# A minibinder against the KH-like domain of Der

## The starting interface

The starting design is a 93-residue minibinder that lays its second and third helices against the KH-like domain of the GTPase Der from Campylobacter jejuni. Nothing is measured in the lab: structures and outcomes alike are computed predictions.

Target: QKIQTSKLNTLIENATRAHPLPHDYGKLVKIYYAVQYDLAPPKIALIMNRPKALHFSYKRYLQNQIRKEFNFEGVPLVIASRKKG

Starting design: SRELDALVADAQRAIRESVGLKANLKRVERRREAFLAAEARKVRRAMGGPSEAREDAVIDALERVMGRLWPLWKELRRAVAEDDARRGRPPNQ

Binder helix 2 meets the start of a target helix at T5 and S6. Helix 3 covers a hydrophobic sheet face formed by target Y33, V35, Y37, A45 and I47, with salt bridges around the rim. Each step edits the best design so far, called the reference, which is initially the starting design.

## The target helix and neighbouring sheet

Step 1 changes E to L at position 33 and E to Y at position 55. Binder E33 hydrogen-bonds to target T5 and pairs with K2; binder E55 lies against target Y37 and pairs with K43. Predicted affinity falls sharply, and the edits are dropped. No reliable pose emerges, so the loss of charged contacts is only a possible cause.

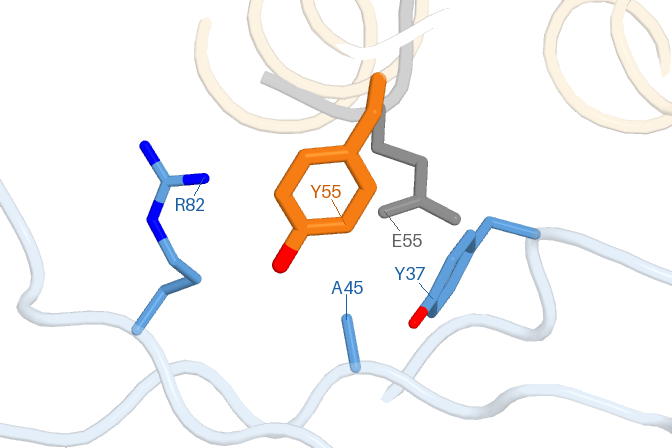
E to Y at position 55, with the old binder overlaid on the new pose, the old side chain gray, the new one orange, and target Y37, A45 and R82 blue. Each close-up shows one of several predicted models, with close polar atoms joined by dashes; some don't hold up in repeat predictions, and the text doesn't count them.

Step 2 changes M to I at position 66 and K to S at position 74. The methionine touches target T5, Y33 and V35, while the lysine grazes target E13. The variant is predicted to bind far less tightly than the reference, which stays. Isoleucine no longer reaches target T5, and serine makes no lasting contact. A shorter, branched side chain may bridge helix and sheet poorly.

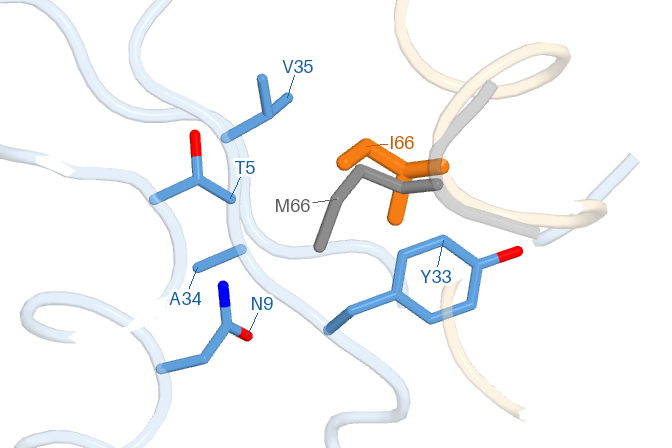
M to I at position 66, with target T5, Y33 and V35.

Step 3 changes R to Y at position 32, where arginine brushes target T5 and S6, and M to L at position 66, between target helix and sheet. Modelled binding suffers, so neither edit is kept. Tyrosine rests on target T5 and leucine retains methionine's partners, leaving the loss unexplained by contacts.

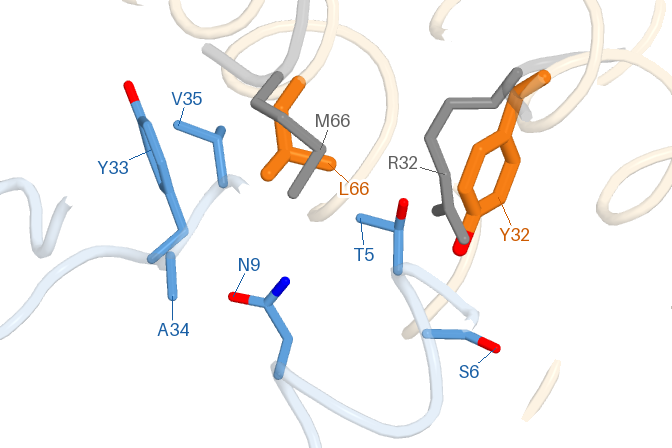
M to L at position 66 and R to Y at position 32, with target T5, S6, Y33 and V35.

Step 4 changes I to V at position 59, which covers target Y37, A45 and R82, and M to F at position 66, over target T5, Y33 and V35. A large impairment is predicted, and the reference holds. Both positions keep their partners, and phenylalanine adds target N9. Its rigid ring may fit less well than flexible methionine, though the smaller valine could also contribute.

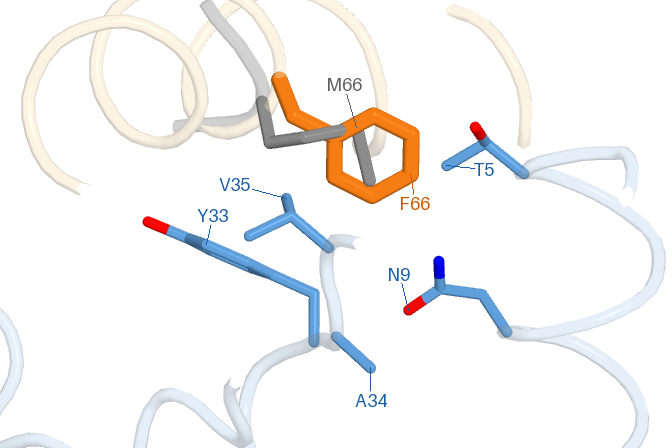
M to F at position 66, with target T5, N9, Y33 and V35.

Step 5 changes E to Q at position 33, beside target K2, Q4 and T5, and Q to T at position 93, off the interface. The result is a loss of predicted affinity, and the variant is set aside. Glutamine still hydrogen-bonds to target T5 but forms no salt bridge. With position 93 still out of contact, the missing charge is the likelier cause.

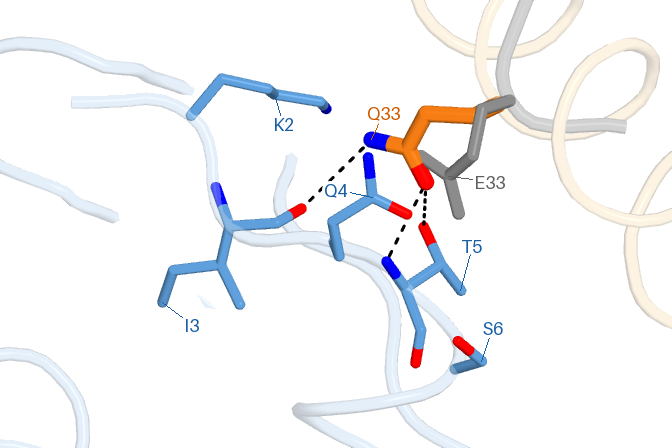
E to Q at position 33, with target K2, I3, Q4 and T5.

## Along binder helix 3

Step 6 changes V to Y at position 58, G to W at position 67 and R to N at position 77. The valine touches target Y37, the glycine skims target Y33, and the arginine pairs with target E13. The complex is expected to be much weaker than the reference, which remains. Its pose is uncertain; the added rings may crowd the sheet.

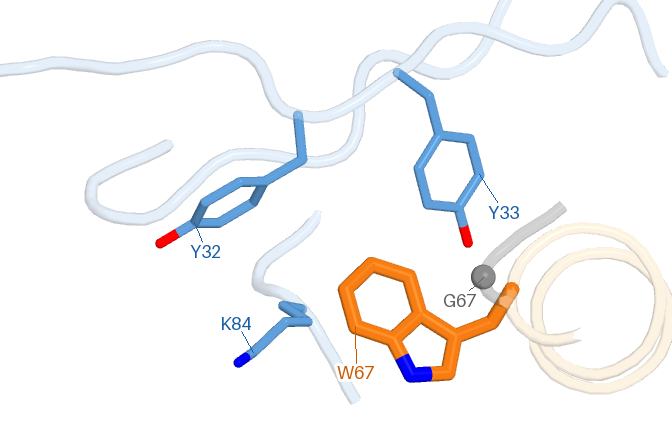
G to W at position 67, with target Y32, Y33 and K84.

Step 7 changes W to N at position 70, which lies on target S6, N9 and Y33, and R to D at position 77, the partner of target E13. Computed binding is essentially unaffected, and the reference stays. Asparagine only grazes target Y32 and Y33, and the salt bridge disappears. New contacts from binder E29 and R32 to target Q4 and T5 may compensate.

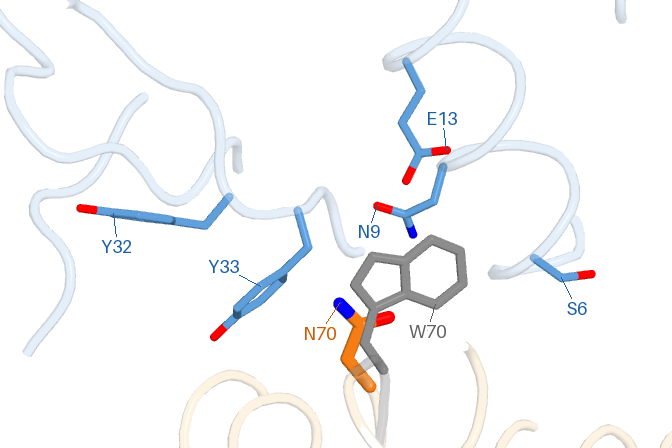
W to N at position 70, with target S6, N9, Y32 and Y33.

Step 8 changes R to L at position 32, lightly touching target T5 and S6, and W to A at position 70, spanning target S6, N9 and Y33. The prediction is an impairment, and both edits are dropped. Leucine makes no steady contact, and alanine reaches only target Y33. Since asparagine is tolerated in step 7, lost bulk alone is an unlikely explanation; polarity at either position may matter.

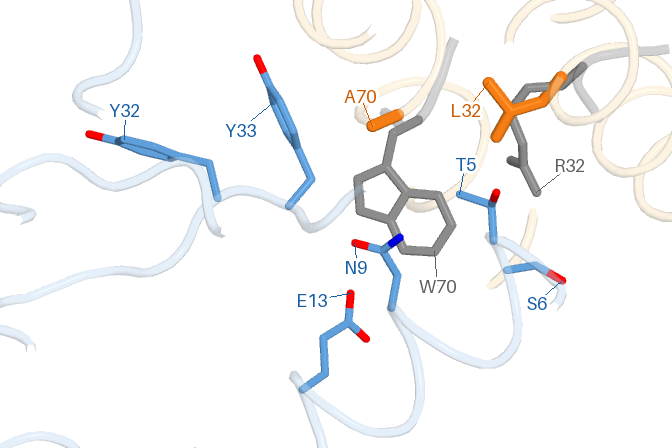
W to A at position 70 and R to L at position 32, with target T5, S6, N9 and Y33.

## The target's N-terminal segment and sheet face

Step 9 changes E to H at position 33, W to Y at position 73 and Q to H at position 93. The glutamate engages target K2, Q4 and T5, the tryptophan touches target S6, and the glutamine has no target partner. Predicted affinity declines, leaving the reference unchanged. Tyrosine keeps its contact, but binder H33 merely rests against target K2 and Q4. Losing the charge and the hydrogen bonds to target T5 plausibly explains this.

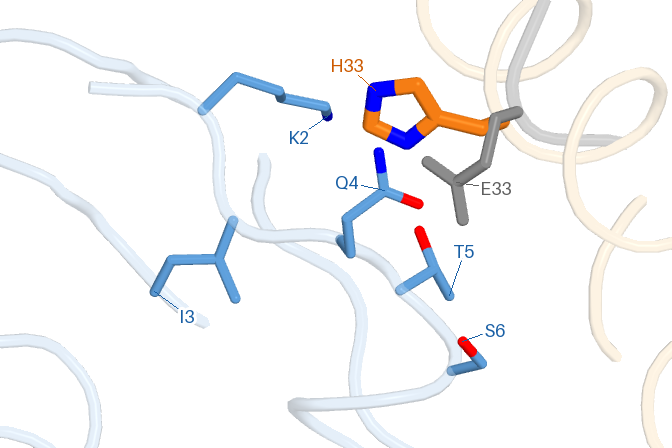
E to H at position 33, with target K2, Q4 and T5.

Step 10 changes E to D at position 29, E to T at position 33 and E to F at position 55. These glutamates sit at target S6, at K2 and T5, and at Y37 and K43, respectively. The variant is modelled as binding far less tightly than the reference and is discarded. It cannot be placed with confidence. As in step 1, positions 33 and 55 both lose their charge, suggesting a shared cause.

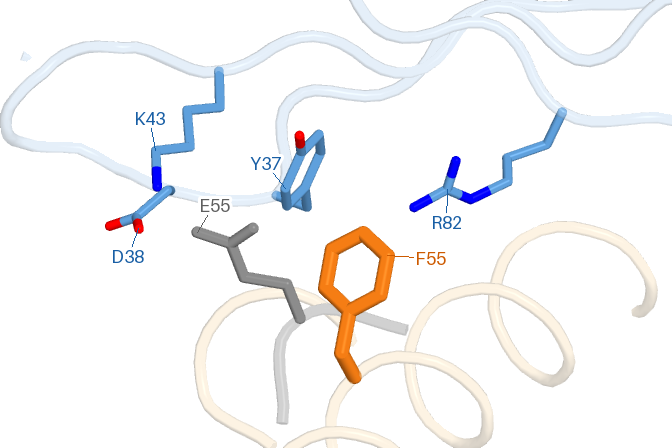
E to F at position 55, with target Y37, D38, K43 and R82.

Step 11 changes E to D at position 33, beside target K2, Q4 and T5, and E to K at position 63, over target Y33 and I47. Predicted binding improves, and this variant becomes the reference. Aspartate keeps the hydrogen bonds to target T5 without the K2 salt bridge. Lysine touches target I47 and hydrogen-bonds to the backbone of K83 and G85. A short carboxylate may suit the exposed amides at a helix start, or the hydrophobic sheet may benefit from losing a nearby acid; the edits are not separated.

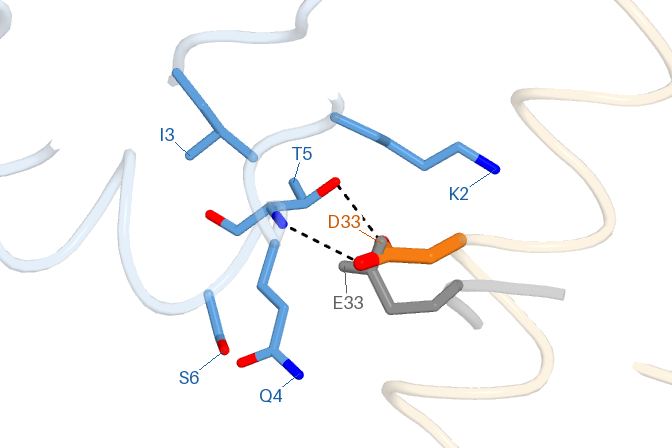
E to D at position 33, with target K2, Q4, T5 and S6.

Step 12 changes L to F at position 62, K to M at position 63 and W to H at position 70. The leucine covers target V35 and Y37, the lysine meets target I47, K83 and G85, and the tryptophan touches target N9 and Y33. A slight improvement is predicted, and all three carry forward. Phenylalanine keeps leucine's partners, methionine lies on target I47 and K84, and histidine adds a hydrogen bond to the target Y32 backbone. Either fuller hydrophobic packing or that bond could help.

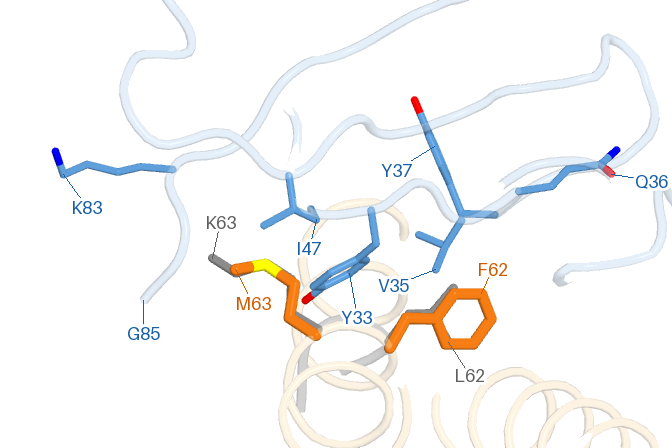
K to M at position 63 and L to F at position 62, with target V35, Y37, I47, K83 and G85.

## Binder loops and the rim at target S6

Step 13 changes S to G at position 18 and R to G at position 89, both loop sites without steady target contact. Predicted affinity gains slightly, making this the reference. Neither glycine engages the target, and small contact shifts elsewhere offer no clear explanation.

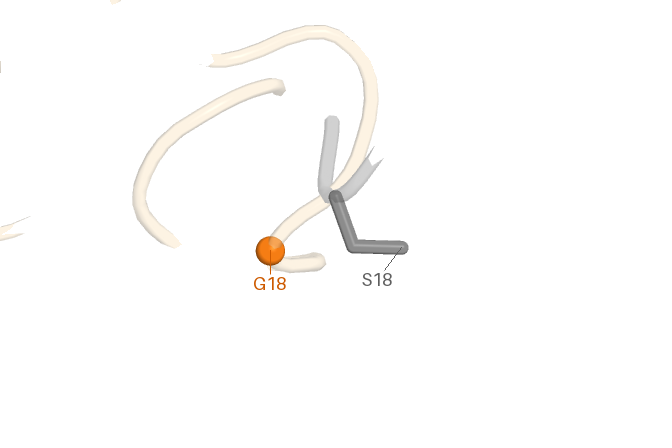
S to G at position 18, with no target residue near enough to draw.

Step 14 changes E to L at position 29, which touches target S6, and W to N at position 73, which covers target S6 and N9. The variant is predicted to bind less tightly than the reference and is not kept. Neither new residue holds a contact, and binder R77 loses its pairing with target E13. Uncovering the target helix is the likely cost.

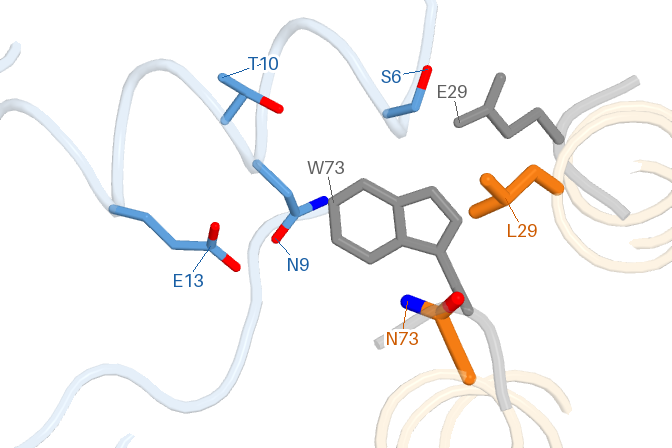
W to N at position 73 and E to L at position 29, with target S6, N9, T10 and E13.

## The whole interface

The best design comes from step 13 and carries G18, D33, F62, M63, H70 and G89. It ranks far above the start in predicted binding, with a confidently modelled interface.

Final design: SRELDALVADAQRAIREGVGLKANLKRVERRRDAFLAAEARKVRRAMGGPSEAREDAVIDAFMRVMGRLHPLWKELRRAVAEDDARRGGPPNQ

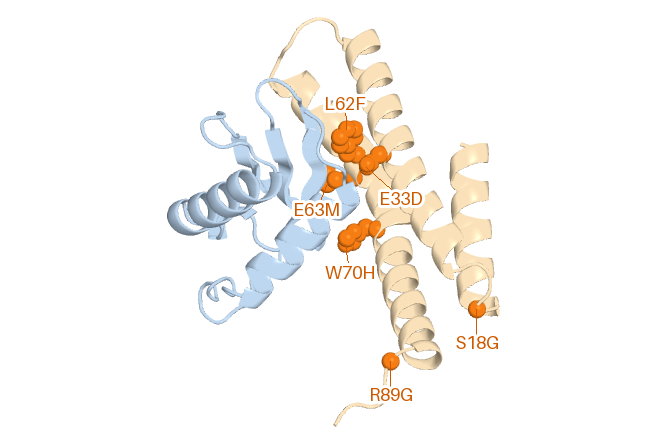
The final complex, with the target pale blue, the binder pale orange and side chains that differ from the start as orange spheres.

The predictions favor an acid at binder position 33 that hydrogen-bonds to target T5. Over the sheet they favor hydrophobic binder residues I59, F62, M63 and M66; every variant replacing M66 fares worse. The best design also places binder H70 by the target Y32 backbone, binder E29 and W73 on target S6, and binder E55 and D56 opposite target K43 and R82.

Because edits come in groups, these preferences remain inferences. The predictions argue against neutralizing position 33, especially alongside an aromatic at 55, against branched or aromatic side chains at 66, against large rings at 58 and 67 together, and against stripping the contacts at 29 and 73.